# A nanobody against the strands and helix of PhnB

The surface this nanobody covers on the bacterial protein PhnB combines a group of strands, their neighbouring loops and a helix near the C-terminus. It is largely hydrophobic, with scattered charges. Every structure here is computed, and every effect on binding is a prediction rather than a measurement.

Target: MTDPHAYRSAVTPLLVVPDTDAALRFYAEALGAEELFRLTMPDGAVVHAQMLVHGALVMLADENRDHGNLAPTSLGGAPVLMQLTVPDVDAVVARAKASGAEELVPVGDRFYGERAGRIQDPFGHVWIVATVTEKLSTQEMQNRMDEMIAAVAAGDT

Starting nanobody: QVQLVEYGGGSVQAGGYLRLSCVASGSTISKLDVGWYRQAPGKERELVASIFTDGSTYYADSVKGRFTISRDNAKNTVYLQMNSLKPEDTAVYYCAASLDALLTTGYWGQGTQVTVSS

Co-folded model of the target and the binder:
């Protein structure tokens, strides 16, 4: 399938990076991303690209300070964190780390029914990578959080 | 009520060392993900180091090899050992703890000043 509109949802992230070509290579290796297309200037510079990351559409563009399009490394942080829900978070995070991502929060079982961790890619974008392990209602999540709060408090009294 | 109190701040010459303590009360610190943050005048607060409930750690690039985070469960305390201090390490240092590090941190200390003179 080569129709980019077949994958578009109501909201599609555009990740600003220093070098879109380098980013496409990294995301293919690290996250198994599939490039859909790229647009290039006559000199070969990549001015826009789109990829699928586990079936979700993500756009890429080079940093352009004159237009205010800044990569996280230029901002000193990532204002948006990407959640990537996958069948096997341990495999995805291991692959990403082997390709140069840094694990900021280790993969672990979370009280809200996910196994999840947090990684940062070489361009400064932050990904929460998760596998759903339990389908919980909002009330069930809140009950578990309340139990954890109580357990933390009880342990030192 | 969970409370965190930082100790060990002060003034030191460049190249010196300090150890900060984050003492928890009303809580079991070993069940929390704990981070040290710092804020210099006119700058945003930044994460310096973390210790997670599984014992793993994280360090910001600016402090790797110089700072060490550790936990003493018997004393309900998290430490930040700061070696080879530089003037740019001057900041208010805050201890923060969270039930889950993927969530916004829920408990903050009041902060302790660290001043490194050249």
């Amino acid at each position: 399938m080569t129709d980019p509109h077949a994958y578009r949802s109501a909201v599609t992230p555009l990740l600003v990076v220093p070098d879109t070509d380098a980013a496409l290579r990294f995301y293919a290796e690290a996250l198994g991303a599939e490039e859909l297309f790229r647009l290039t200037m006559p000199d070969g510079a990549v001015v826009h690209a789109q990829m699928l990351v586990h079936g979700a559409l993500v756009m890429l563009a080079d940093e352009n300070r004159d237009h205010g399009n800044l990569a996280p490394t230029s901002l000193g942080g990532a204002p948006v964190l990407m959640q990537l829900t996958v069948p096997d978070v341990d495999a995805v995070v291991a692959r990403a780390k082997a390709s140069g991502a840094e694990e900021l929060v280790p993969v672990g079982d979370r009280f809200y029914g996910e196994r999840a961790g947090r990684i940062q890619d070489p361009f400064g974008h932050v990904w929460i990578v998760a596998t759903v392990t339990e389908k919980l209602s909002t009330q069930e999540m809140q009950n578990r959080m309340d139990e954890m709060i109580a357990a933390v408090a009880a342990g030192d009294t | 009520q969970v409370q965190l109190v930082e100790y060990g701040g002060g003034s030191v010459q460049a190249g010196g060392y300090l150890r900060l303590s984050c003492v928890a009360s009303g809580s079991t610190i070993s069940k929390l993900d704990v981070g040290w943050y710092r804020q210099a005048p006119g700058k945003e607060r930044e994460l310096v180091a973390s210790i997670f409930t599984d014992g793993s750690t994280y360090y910001a690039d600016s402090v790797k090899g110089r700072f060490t985070i550790s936990r003493d469960n018997a004393k309900n305390t998290v430490y930040l050992q700061m070696n080879s201090l530089k003037p740019e390490d001057t900041a208010v240092y805050y201890c923060a703890a969270s039930l889950d590090a993927l969530l916004t941190t829920g408990y903050w200390g009041q902060g302790t000043q660290v001043t490194v003179s050249s």

Numbering is sequential along each chain, not by an antibody scheme. Swaps always belong to the binder, and each mutant is compared with the reference, the best design so far.

## F52D and L102E

F52, in CDR2, rests on the target's V105 and P106. L102, in CDR3, sits among target V105, R110, A116, G117 and R118, with a backbone hydrogen bond to R118.

The mutant is expected to be a much weaker binder and is dropped. It cannot be placed reliably on the target. Both swaps put acids against largely nonpolar surface, where shedding water is probably too costly despite the nearby arginines.

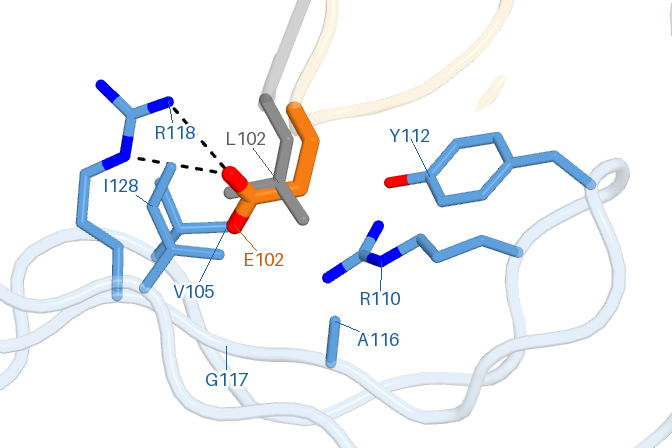
L102E beside target V105, R110 and R118, with the old side chain gray, the new one orange and target residues blue. The close-ups each come from a single predicted structure, whose polar contacts are dashed; some don't hold up in repeat predictions, and the text doesn't count them.

## G26K, D100E and L102M

G26, in CDR1, grazes the target's V152 and A153. D100, in CDR3, forms a salt bridge with target R110, and L102 occupies the pocket just described.

This combination is expected to be a stronger binder and becomes the reference. E100 keeps the bridge and adds target F111, while M102 retains leucine's contacts and reaches target I128. K26 still only grazes the helix, and binder L103 loses target Y112. The extra reach in CDR3 plausibly helps, though no swap is isolated.

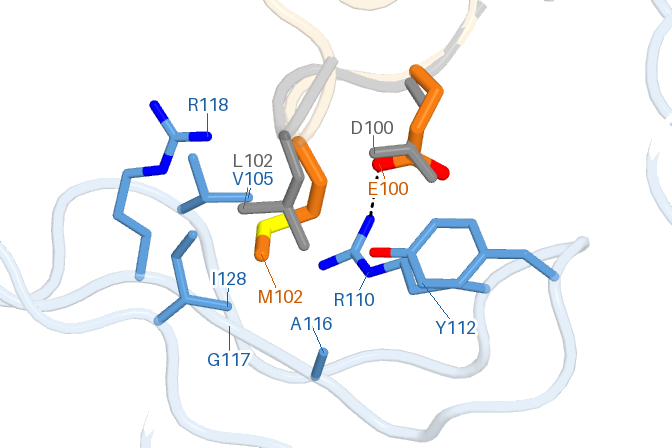
L102M and D100E near target V105, R110, R118 and I128.

## L32D, F52G and S56T

L32, in CDR1, leans on target V152. In CDR2, F52 covers target V105 and P106, and S56 brushes P106.

A much weaker binder is expected, so the reference stays. No dependable binding position emerges. Replacing leucine with an acid and deleting the aromatic ring probably strips two hydrophobic contacts at once.

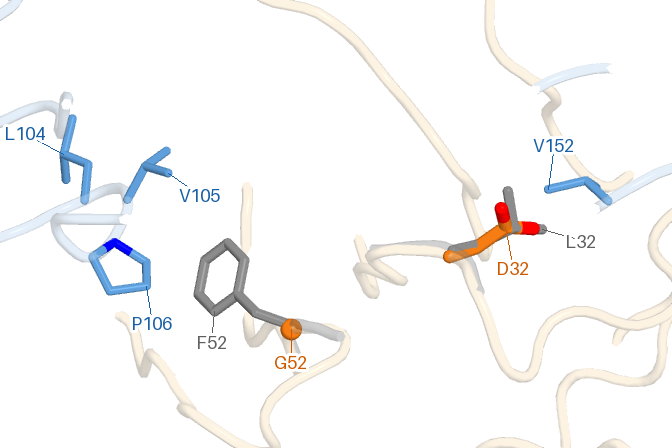
F52G and L32D laid onto the earlier pose, with target V105, P106 and V152.

## K26L, F52P and S56G

K26 skims target V152 and A153, while F52 and, more lightly, S56 meet target P106.

The mutant is expected to be a weaker binder and is set aside. Its placement is uncertain. Losing the F52 ring is again a suspect, and proline and glycine could also reshape CDR2.

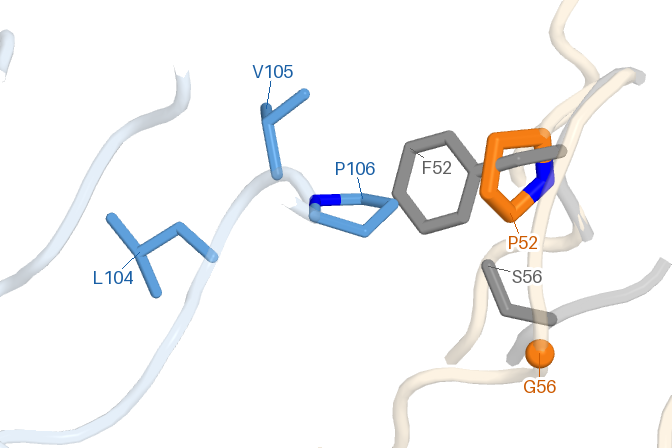
F52P and S56G laid onto the earlier pose, with target L104, V105 and P106.

## T28V and Y58R

T28, in CDR1, makes a backbone-to-backbone hydrogen bond with target V152. Y58, in CDR2, lies against target E102 and L104.

With both swaps, the nanobody is expected to be a stronger binder, and it becomes the reference. R58 forms a salt bridge with target E102 while keeping L104, and V28 trades the hydrogen bond for packing against target V152 and G155. Elsewhere, K26 gains a hydrogen bond to the backbone of target A153, L32 leaves V152, and binder D61 no longer sits close to the like-charged E102. Better charge pairing and nonpolar fit may both contribute.

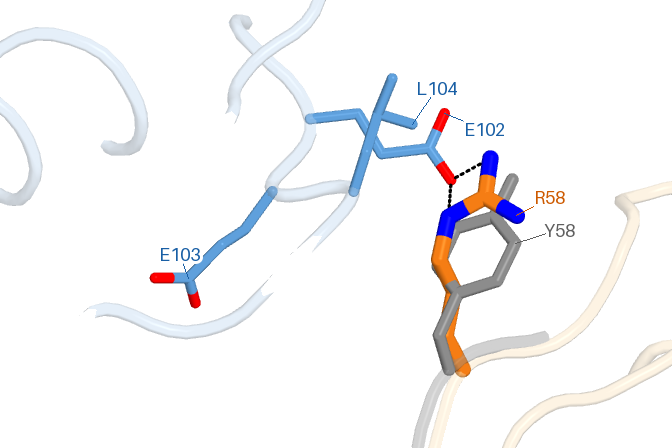
Y58R beside target E102, E103 and L104.

## E100W

E100 pairs with target R110 and touches F111.

Tryptophan is expected to make a much weaker binder and is rejected. The model finds no trustworthy arrangement. The likely costs are the lost salt bridge and a bulky ring to accommodate.

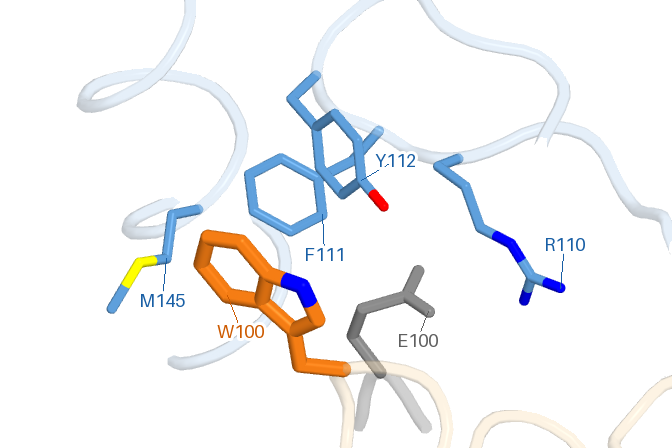
E100W with target R110, F111, Y112 and M145.

## S27N, R58H and E100F

S27, in CDR1, has glancing contact with target G155 and D156. R58 and E100 form salt bridges with target E102 and R110, respectively.

This mutant is expected to be a much weaker binder, leaving the reference unchanged. It has no convincing placement. Phenylalanine is uncharged and histidine mostly so, which probably removes both bridges.

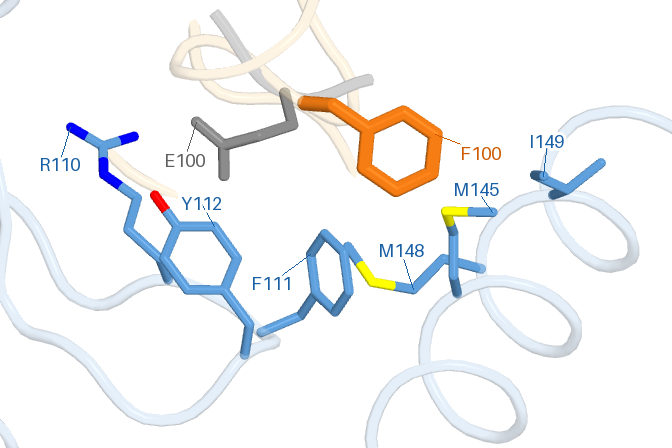
E100F near target R110, F111, M145 and M148.

## K26G, E100D and M102L

These swaps restore three starting residues. K26 hydrogen-bonds to the backbone of target A153, E100 meets target R110 and F111, and M102 reaches target I128.

The reversal is expected to give a weaker binder and is not kept. D100 holds the bridge but loses F111, and L102 loses I128. G26 instead makes a backbone hydrogen bond with target D156, and L32 replaces V28 against target V152. This supports the longer side chains as a set, without separating them.

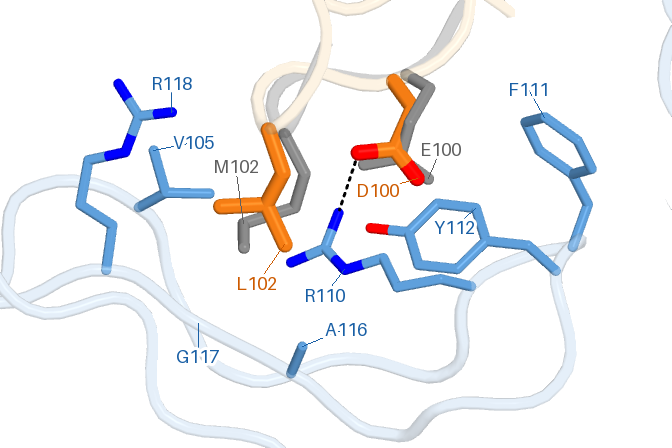
M102L and E100D near target V105, R110, F111 and R118.

## S27Q, S98T and T105F

S27 lightly meets target G155 and D156. S98 and T105, both in CDR3, have no lasting contact with the target.

The expectation is a stronger binder, and all three swaps carry forward. Q27 lies along target D156 and T157, with a backbone-to-backbone hydrogen bond to D156. Binder F105 reaches target M145, while T98 remains out of contact. Target G155 now meets K26 instead of V28. The gain may come from extending the interface at the helix and the tail beyond it.

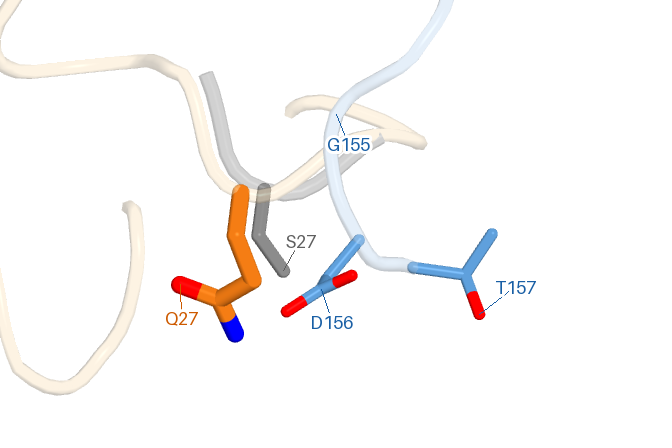
S27Q beside target G155, D156 and T157.

## T104P

T104, in CDR3, makes no persistent contact with the target.

The mutant is expected to be a stronger binder and takes over as the reference. Proline makes no persistent contact either, so contacts do not explain the gain. Its ring may stiffen CDR3 in a useful shape.

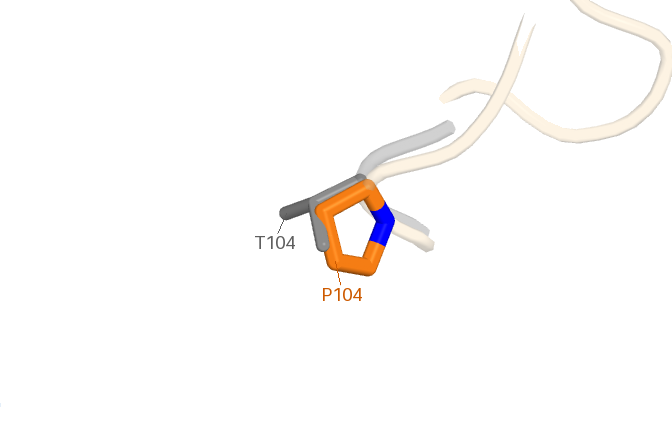
T104P, with no target residue close enough to be drawn.

## V28R

V28 nestles against V152 of the target helix.

Arginine is expected to produce a much weaker binder, so valine stays. R28 leaves V152 and only skims target T157. K26 loses its hydrogen bond to target A153 and its contact with G155, and Q27 loses its hydrogen bond to D156. A long, charged side chain here seems to dislodge this stretch of CDR1.

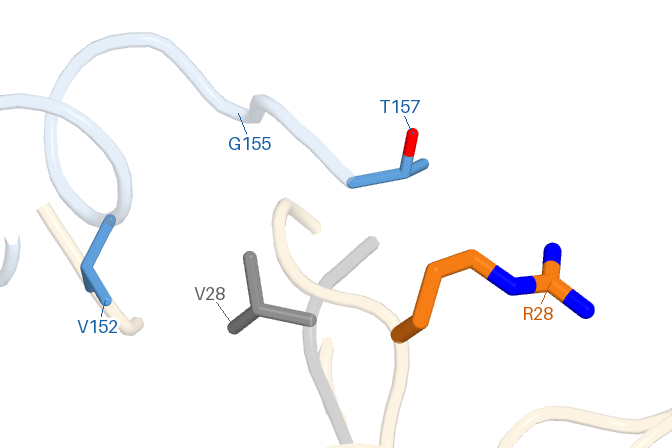
V28R with target V152, G155 and T157.

## E100I and M102I

E100 engages target R110 and F111, and M102 fills the pocket running from target V105 to I128.

The pair is expected to be a much weaker binder and is discarded. No reliable complex is predicted. Isoleucine cannot form the salt bridge, and its branch next to the backbone may fit the pocket poorly.

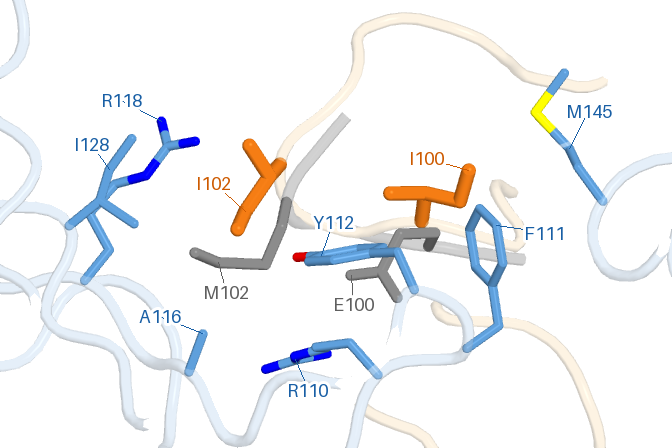
M102I and E100I near target R110, F111, R118 and I128.

## F52Y, S56E and M102I

F52 lies over target V105 and P106, S56 grazes P106, and M102 sits in its pocket.

Here a much weaker binder is expected, and the reference stands. The binding position is again unresolved. Isoleucine at 102 is a recurring suspect, but the added hydroxyl and acid near target P106 could equally be responsible.

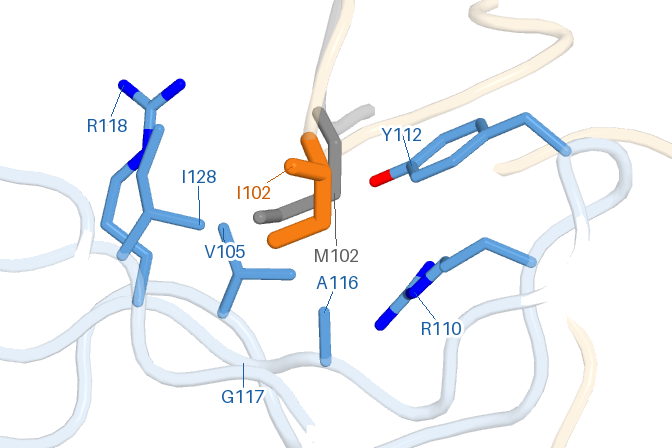
M102I among target V105, R110, A116, R118 and I128.

## E100V

E100 has a charged partner in target R110 and a nonpolar one in F111.

Valine is expected to make a much weaker binder and is not adopted. V100 keeps F111 but loses the salt bridge. In CDR1, K26 gains contact with target A153 and Q27 loses T157. Since F111 contact survives, this single swap points to the charge as what matters most here.

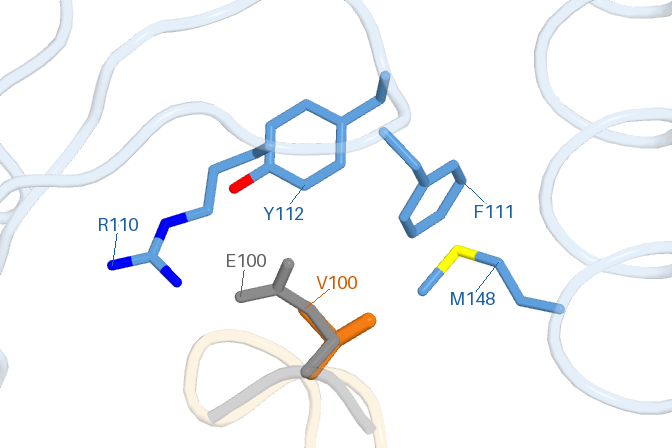
E100V beside target R110, F111, Y112 and M148.

## L99S

L99, in CDR3, presses against M148, I149 and V152 on the target helix.

The mutant is expected to be a much weaker binder, so leucine remains. It cannot be positioned with confidence. Small, polar serine probably leaves this hydrophobic face uncovered.

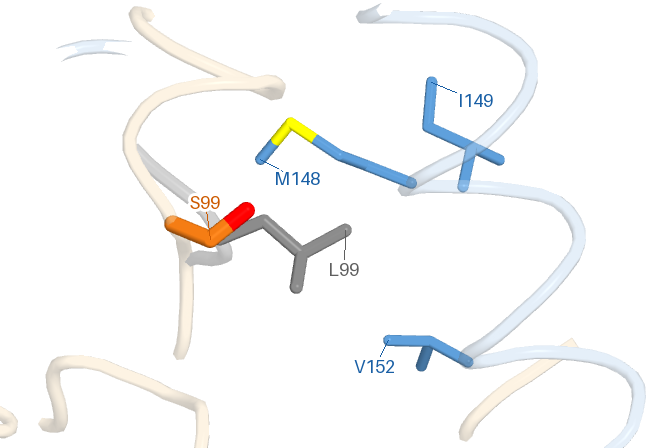
L99S laid onto the earlier pose, with target M148, I149 and V152.

## The best design

The best design carries G26K, S27Q, T28V, Y58R, S98T, D100E, L102M, T104P and T105F. It is expected to be a much stronger binder than the start, and its interface is predicted with confidence.

Sequence: QVQLVEYGGGSVQAGGYLRLSCVASKQVISKLDVGWYRQAPGKERELVASIFTDGSTRYADSVKGRFTISRDNAKNTVYLQMNSLKPEDTAVYYCAATLEAMLPFGYWGQGTQVTVSS

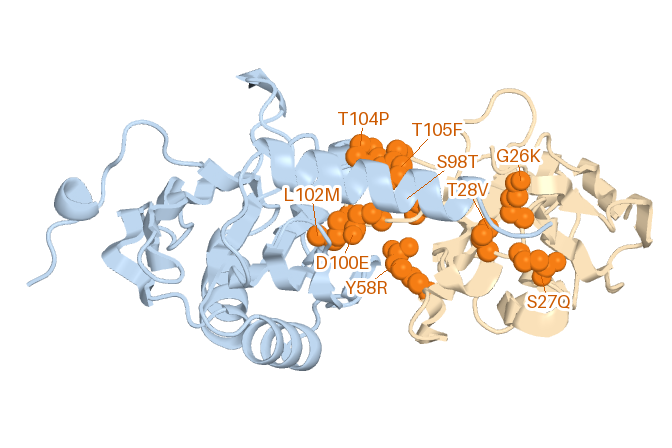
The whole complex, with the target pale blue, the binder pale orange and side chains that differ from the start as orange spheres.

## What PhnB wants from a binder

The predictions favor hydrophobic anchors flanked by matched charges. On the target helix, they favor leucine at binder position 99 and compact valine at 28. On the strands, they favor methionine at 102 and phenylalanine at 52, although those positions were only changed alongside others.

Binder position 100 needs an acid facing target R110, apparently best as glutamate, and arginine at 58 complements target E102. The favored design also has K26 and Q27 along the target's tail, F105 against target M145, and proline at 104, which helps without a steady contact.

The predictions argue most directly against a neutral side chain at binder position 100, serine at 99 and arginine at 28. Less certainly, they discourage acids or isoleucine at 102 and any of the tested replacements for F52.